The target is N-acetylmuramoyl-L-alanine amidase from Aneurinibacillus thermoaerophilus.

Target sequence: MTREGDTFPELPERVKIANGEKADLFISVHINSATSSSAKGTETYYYTAKSKTYANTVHKYLIQATGFSDRKVKKARFQVIRDTKMPAVLVEIGFITNPSEAKQMADEEFQKRVADALYKGIREFVDQN

Starting nanobody, numbered sequentially along the chain: QVQLVESGGGLVQPGGRLRLSCAASGFTFSDYVAQWYRQSPGTERELVAAISTAGGYIDYGDSVKGRFTISRDNAKTTVYLEMNSLKPEDTATYYCSAVDTIDEYWGRGTQVTVSS

The two are predicted to dock like this:
């Protein structure tokens, strides 16, 4: 996905896992920004109680994949994760305003590693719920 | 110990503007999502705006989108709500809130009255 500036389009992303189990899940993937160029790290947001385990599971793999500072899993009343009926998370991979993190997030191998981590988190959650 | 103190409320004419501030103390403010809520008598609290811990993600209630702006200054441990194009329907007590996985802190509120 090619982006202009620091803004991502806000699109609902639904994930369905086939073959013997149907799960309707939602994940929003976002890149963070701050006024300080020293702000850094990976964070994951959820809102509903049913989404807490999903967020924790995804965050575990995401932190390993990014290698960035752990800004933890947090609860937030964001519309994109509040108004969804299925388990829903919003992930902030890293900070576009941090030069080191921005460089890594632009690297193709980093992007593949993050995508693989998100998939592993989703798969683990589905298999255990 | 933990405090969230709102200020900047008052009486304003329709179409006017106000800036609310919420000063946080007694906890690591930068670890918390900050929020503004409002409540009129006889109603439930309504989310006005929310801002992520670093300010990178922002959400607004439908009725205020385009008119209100939330921002935060973590160095000053303060969250702001800039309110423009105020309407009588915006009359409410406005509350500041800070939330993480475990804790949910609330201020005492500040009154905003938009008199037509």
């Amino acid at each position: 996905m090619t982006r202009e500036g620091d803004t991502f389009p806000e699109l609902p992303e639904r994930v369905k896992i086939a073959n013997g189990e149907k799960a309707d899940l939602f994940i929003s993937v976002h890149i963070n920004s701050a006024t300080s160029s020293s702000a850094k790290g990976t964070e994951t947001y959820y809102y509903t109680a049913k989404s807490k385990t999903y967020a924790n599971t995804v965050h575990k793999y995401l932190i390993q994949a990014t290698g960035f500072s752990d800004r933890k899993v947090k609860k937030a009343r964001f519309q994109v994760i509040r108004d969804t009926k299925m388990p829903a998370v919003l992930v902030e991979i890293g900070f576009i305003t941090n030069p080191s993190e921005a460089k890594q997030m632009a690297d193709e191998e980093f992007q593949k590693r993050v995508a693989d981590a998100l998939y592993k988190g989703i798969r683990e959650f589905v298999d255990q719920n | 110990q933990v405090q969230l103190v709102e200020s900047g409320g008052g009486l304003v004419q329709p179409g006017g503007r106000l800036r609310l501030s919420c000063a946080a103390s007694g906890f690591t403010f930068s670890d918390y999502v900050a929020q503004w809520y409002r409540q009129s008598p006889g109603t439930e609290r309504e989310l006005v705006a929310a801002i992520s811990t670093a300010g990178g993600y922002i959400d607004y209630g439908d009725s205020v989108k385009g008119r209100f702006t939330i921002s935060r200054d973590n160095a000053k441990t303060t969250v702001y709500l800039e309110m423009n194009s105020l309407k009588p329907e915006d009359t409410a007590t406005y509350y500041c809130s800070a939330v993480d996985t475990i804790d949910e802190y609330w201020g005492r509120g500040t009154q905003v009255t938009v008199s037509s």

All structures and outcomes here are computed predictions, and none has been checked by experiment.

## Trial 1: Ile51→Leu, Tyr57→Phe, Asp59→Pro

These three CDR2 replacements are expected to make the nanobody a weaker binder. In the parent, Ile51 grazes the target's Phe78, Tyr57 rests against its His30, Phe78 and Leu90, and Asp59 hydrogen-bonds to its Gln79 backbone. Proline cannot supply that side-chain bond, but the variant has no reliable pose, and no single replacement can be blamed.

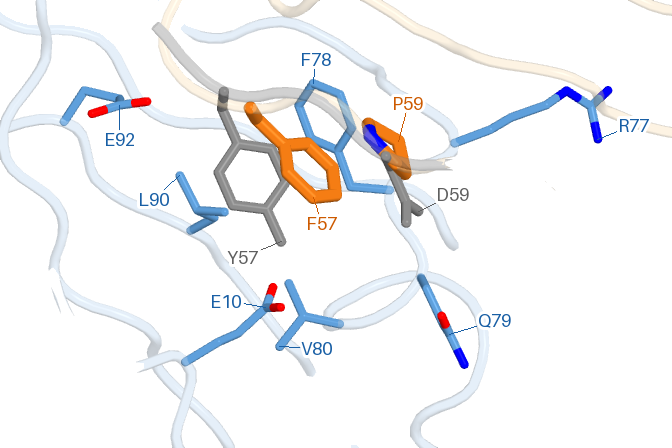
Tyr57→Phe and Asp59→Pro laid onto the parent's pose near target Phe78, Gln79 and Leu90, with old side chains gray, new ones orange and target residues blue. Here and below, any dashes link polar atoms that lie close in one sampled model; a bond that most other predictions lack is treated as absent in the text.

## Trial 2: Ala54→Gly, Gly56→Gln, Asp59→Asn

A weaker binder is expected from this CDR2 combination, which cannot be placed confidently on the target. Glycine removes the methyl group that Ala54 sets against target Phe95. Glutamine adds bulk where Gly56 skims the target's His30, Asn32, Ser33 and Glu92, and asparagine removes the charge beside its Gln79. Any of these could contribute.

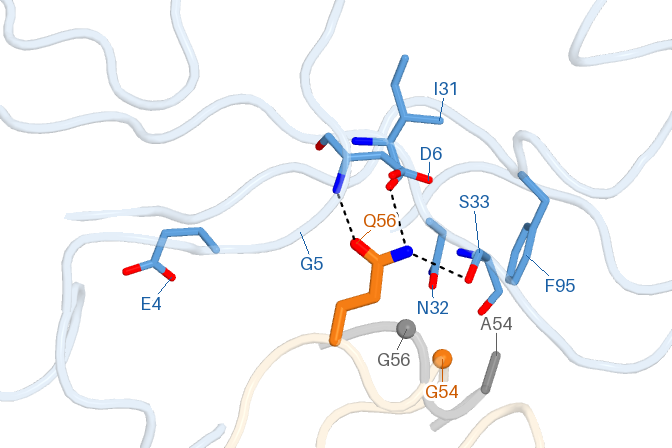
Gly56→Gln and Ala54→Gly near target Asn32, Ser33 and Phe95.

## Trial 3: Ser52→Phe

With Ser52→Phe in CDR2, the design is expected to be a weaker binder. The small serine nestles against the target's Tyr45 and Phe78. No dependable pose emerges with phenylalanine, which suggests there is too little room for another ring.

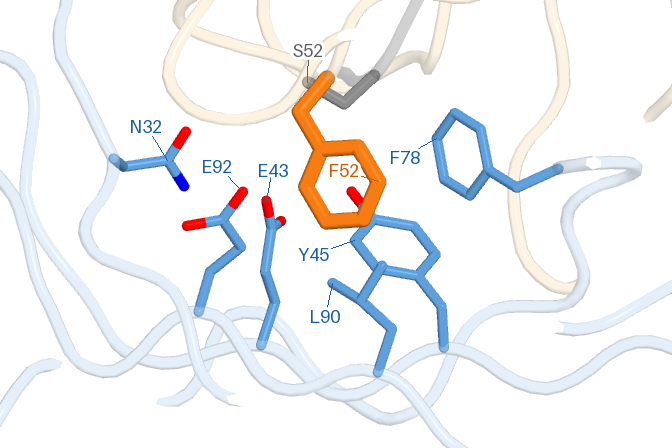
Ser52→Phe beside target Tyr45 and Phe78.

## Trial 4: Tyr57→Gln

Tyr57→Gln in CDR2 is also expected to give a weaker binder, and its placement is uncertain. The tyrosine ring covers the target's His30, Phe78 and Leu90. A flexible, polar glutamine is probably a poor substitute on this largely nonpolar patch.

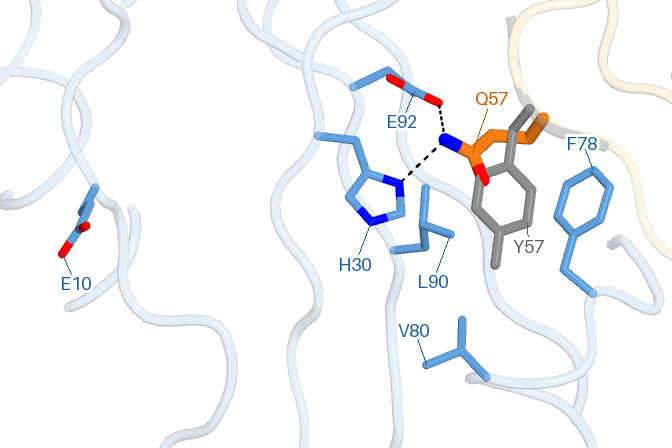
Tyr57→Gln near target His30, Phe78 and Leu90.

## Trial 5: Thr101→Asp

The CDR3 replacement Thr101→Asp is expected to yield a stronger binder, and it becomes the parent. Threonine only brushes the target's Tyr46, Lys52 and the Val73–Lys75 stretch. Aspartate forms a salt bridge with target Lys52, and both packs against and hydrogen-bonds to Tyr46. A carboxylate seems well suited to this lysine-rich spot.

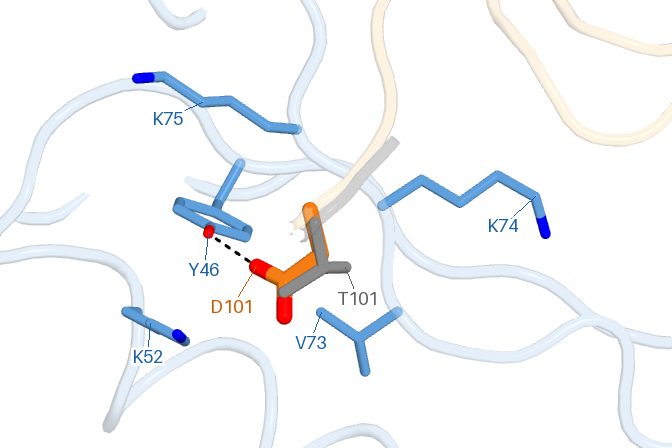
Thr101→Asp among target Tyr46, Lys52, Lys74 and Lys75.

## Trial 6: Asp31→Asn

Asp31→Asn in CDR1 leaves expected binding about the same, so the parent stays. Both side chains make only glancing contact with target Lys74, and the charge apparently matters little at this fringe of the interface.

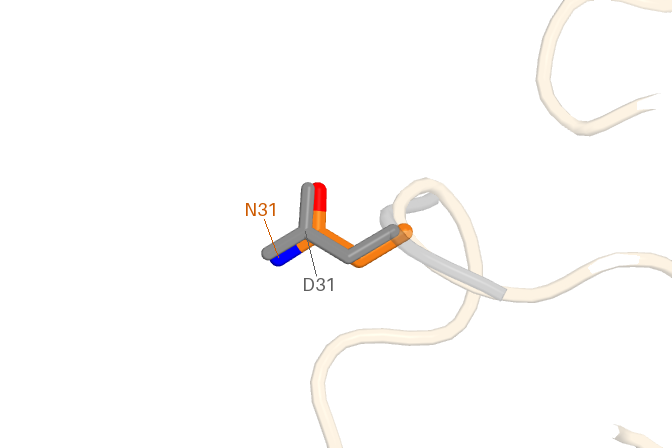
Asp31→Asn, with no target residue close enough to be drawn.

## Trial 7: Asp100→Pro

The CDR3 variant Asp100→Pro is expected to bind about as well as the parent, and is not kept. Proline, like aspartate, hardly reaches target Lys75. The neighboring Asp101 stops packing against target Tyr46, with no evident cost.

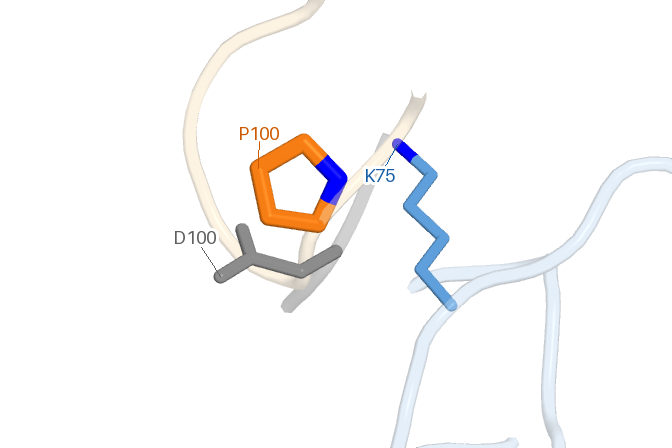
Asp100→Pro near target Lys75.

## Trial 8: Ser52→Leu

A much weaker binder is expected with Ser52→Leu. In the current parent this CDR2 serine lies against target Tyr45, while the leucine variant has no trustworthy pose. Leucine is not aromatic, so size or the loss of the serine hydroxyl is a likelier problem than a ring as such.

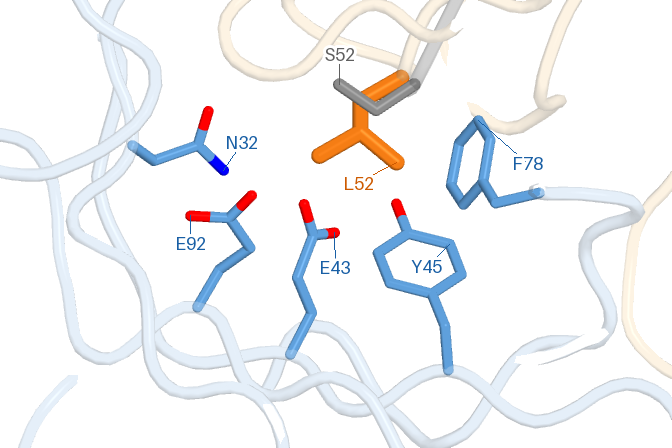
Ser52→Leu beside target Tyr45 and Phe78.

## Trial 9: Ser52→Tyr

Ser52→Tyr is expected to produce a far weaker binder, again without a settled pose. Tyrosine has a hydroxyl, but carries it at the end of a large ring, so it probably cannot reproduce serine's close fit against target Tyr45.

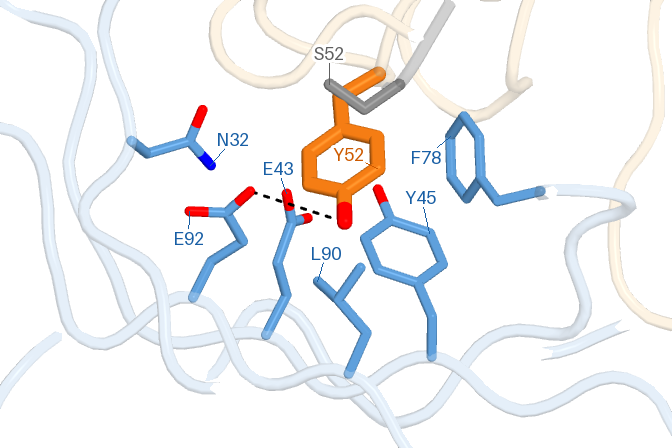
Ser52→Tyr near target Glu43, Tyr45 and Phe78.

## Trial 10: Ala54→Ser

Expected binding is essentially unchanged by Ala54→Ser in CDR2, and the parent keeps alanine. Serine preserves the contact with target Phe95 and adds hydrogen bonds to the target's Asn32 and Ser33 backbone. These may only repay the cost of pulling the polar groups out of water.

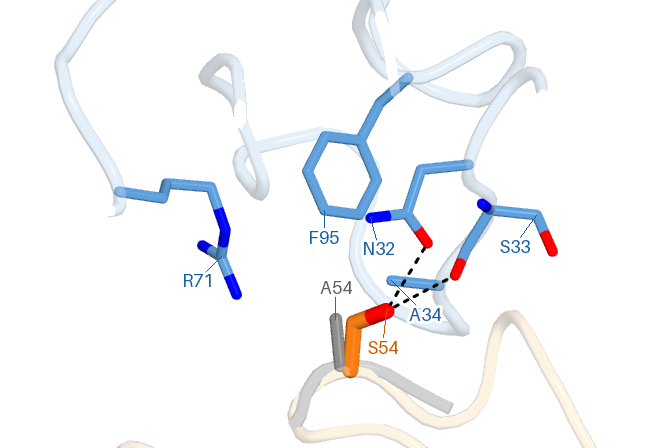
Ala54→Ser beside target Asn32, Ser33 and Phe95.

## Trial 11: Ser52→Pro

With Ser52→Pro, the nanobody is expected to be a much weaker binder. Serine's contact with target Tyr45 gives way to an unresolved pose. Proline is compact, so bulk may not be the whole story: it also lacks the hydroxyl and backbone NH, and could distort CDR2.

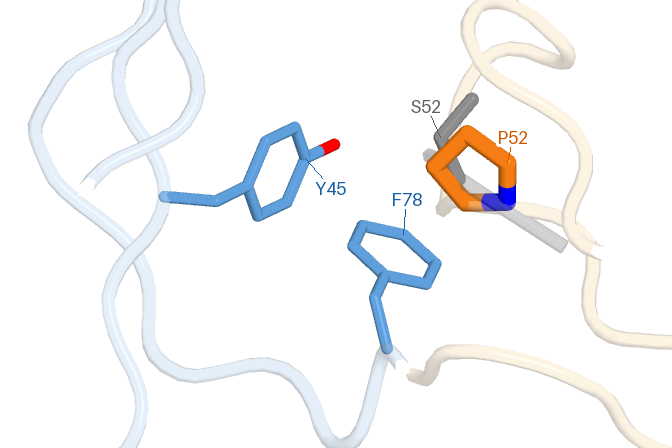
Ser52→Pro next to target Tyr45 and Phe78.

## Trial 12: Tyr57→Trp

Tyr57→Trp is expected to be about as strong a binder as the parent, which is retained. Tryptophan keeps the contacts with the target's His30, Phe78 and Leu90 and also reaches Val80. Set beside the glutamine result, this suggests that an aromatic face matters here, while a larger one adds little.

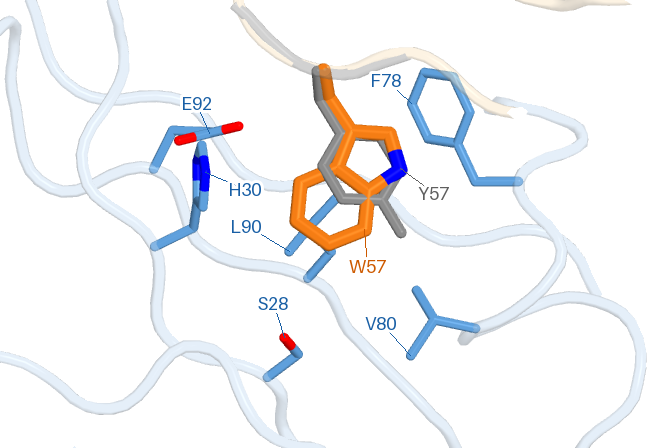
Tyr57→Trp near target His30, Phe78, Val80 and Leu90.

## Trial 13: Val99→Leu

Val99→Leu in CDR3 is expected to make a much stronger binder and is carried forward. Valine only grazes target Lys75, whereas leucine packs against target Ala76. Its extra carbon plausibly closes a gap with nonpolar surface, though one new contact is a modest explanation for so large a gain.

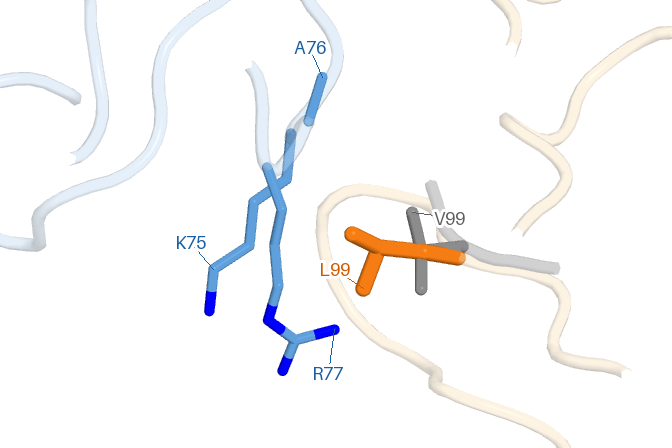
Val99→Leu beside target Lys75, Ala76 and Arg77.

## Trial 14: Thr53→Phe, Tyr57→Phe, Glu104→Pro

Together, these replacements are expected to give a far weaker binder, with no credible pose. In the parent's CDR2, Thr53 hydrogen-bonds to the target's Glu43, Tyr45 and Arg71, and Tyr57 covers the patch around its Phe78. In CDR3, Glu104 forms a salt bridge with target Arg77. Losing the threonine hydroxyl or the glutamate charge could well be costly, but the three effects cannot be separated.

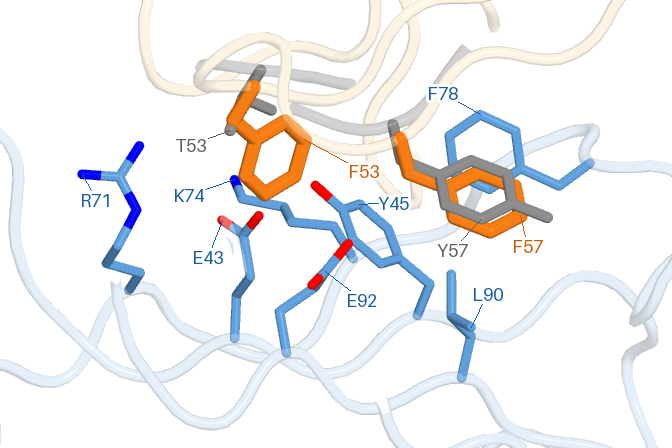
Thr53→Phe and Tyr57→Phe near target Glu43, Tyr45, Arg71 and Phe78.

## Trial 15: Ile58→Arg, Asp100→Ala, Asp103→Gly

This set is expected to be a stronger binder, and all three replacements pass into the parent. Positions 58 in CDR2 and 103 in CDR3 have no lasting target contact before or after, and position 100 still just brushes target Lys75. The contacts do not explain the gain, and no one replacement can take the credit.

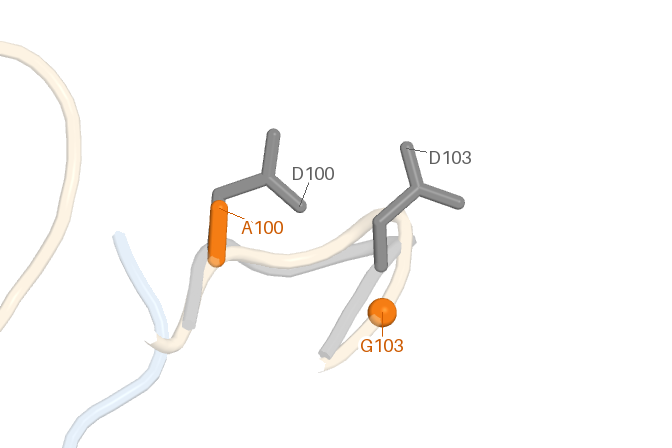
Asp100→Ala and Asp103→Gly, with no target residue near enough to be drawn.

## Trial 16: Leu99→Ile

A weaker binder is expected from Leu99→Ile in CDR3, so leucine stays. In this parent, leucine lies along the target's Lys75, Ala76 and Arg77. Isoleucine retains only the Arg77 contact, and the nanobody's Gln35 loses its hydrogen bond to that arginine. Isoleucine branches next to the backbone, as valine does, so shape seems to count for more than hydrophobicity alone.

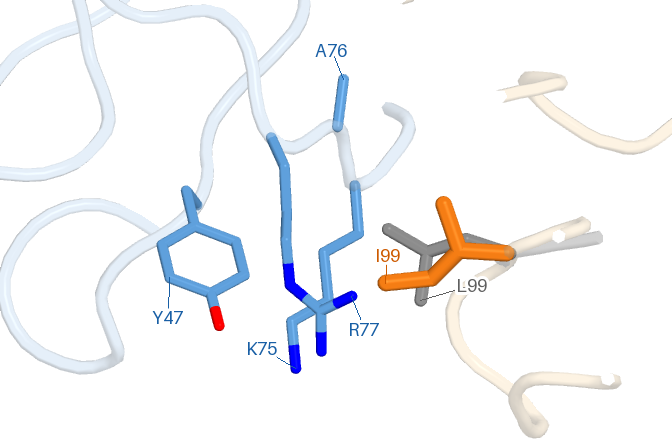
Leu99→Ile beside target Lys75, Ala76 and Arg77.

## What the predictions favor

The best design comes from trial 15 and carries Ile58→Arg, Val99→Leu, Asp100→Ala, Thr101→Asp and Asp103→Gly. It has a confidently modelled interface and is expected to be a much stronger binder than the starting nanobody.

Final sequence: QVQLVESGGGLVQPGGRLRLSCAASGFTFSDYVAQWYRQSPGTERELVAAISTAGGYRDYGDSVKGRFTISRDNAKTTVYLEMNSLKPEDTATYYCSALADIGEYWGRGTQVTVSS

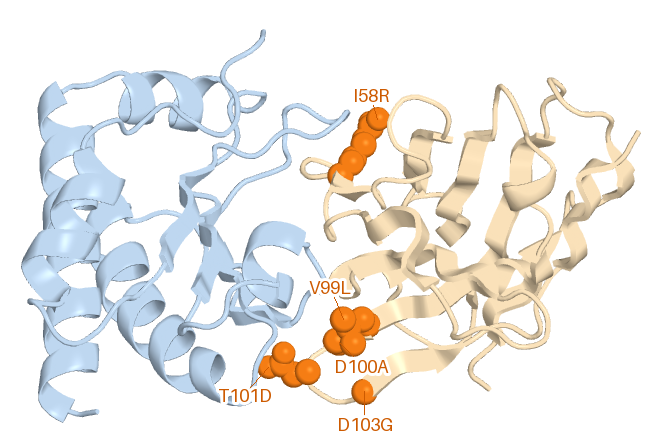
The whole final complex, with the target pale blue, the nanobody pale orange and the side chains that differ from the start as orange spheres.

The predictions favor a CDR2 that fits closely around the target's Tyr45 and Phe78. That means serine at nanobody position 52 and an aromatic residue, tyrosine or tryptophan, at 57. Alanine or serine suits position 54 against target Phe95. Thr53 supplies hydrogen bonds to the target's Glu43, Tyr45, Arg71 and Lys74, and Asp59 to its Gln79 backbone, although neither was replaced on its own.

In CDR3, the predictions favor leucine at 99 along the target's Lys75–Arg77 stretch, and aspartate at 101 facing its Tyr46 and Lys52. Target Arg77 is held by polar partners: the nanobody's Gln35, framework Tyr37 and Glu104. Nanobody positions 31 and 100 lie at the margin and tolerate the replacements tried.

The choices to avoid in the nanobody are bulky residues or proline at 52, glutamine at 57, and valine or isoleucine at 99. Extra contacts alone, as at 54 and 57, do not guarantee stronger predicted binding.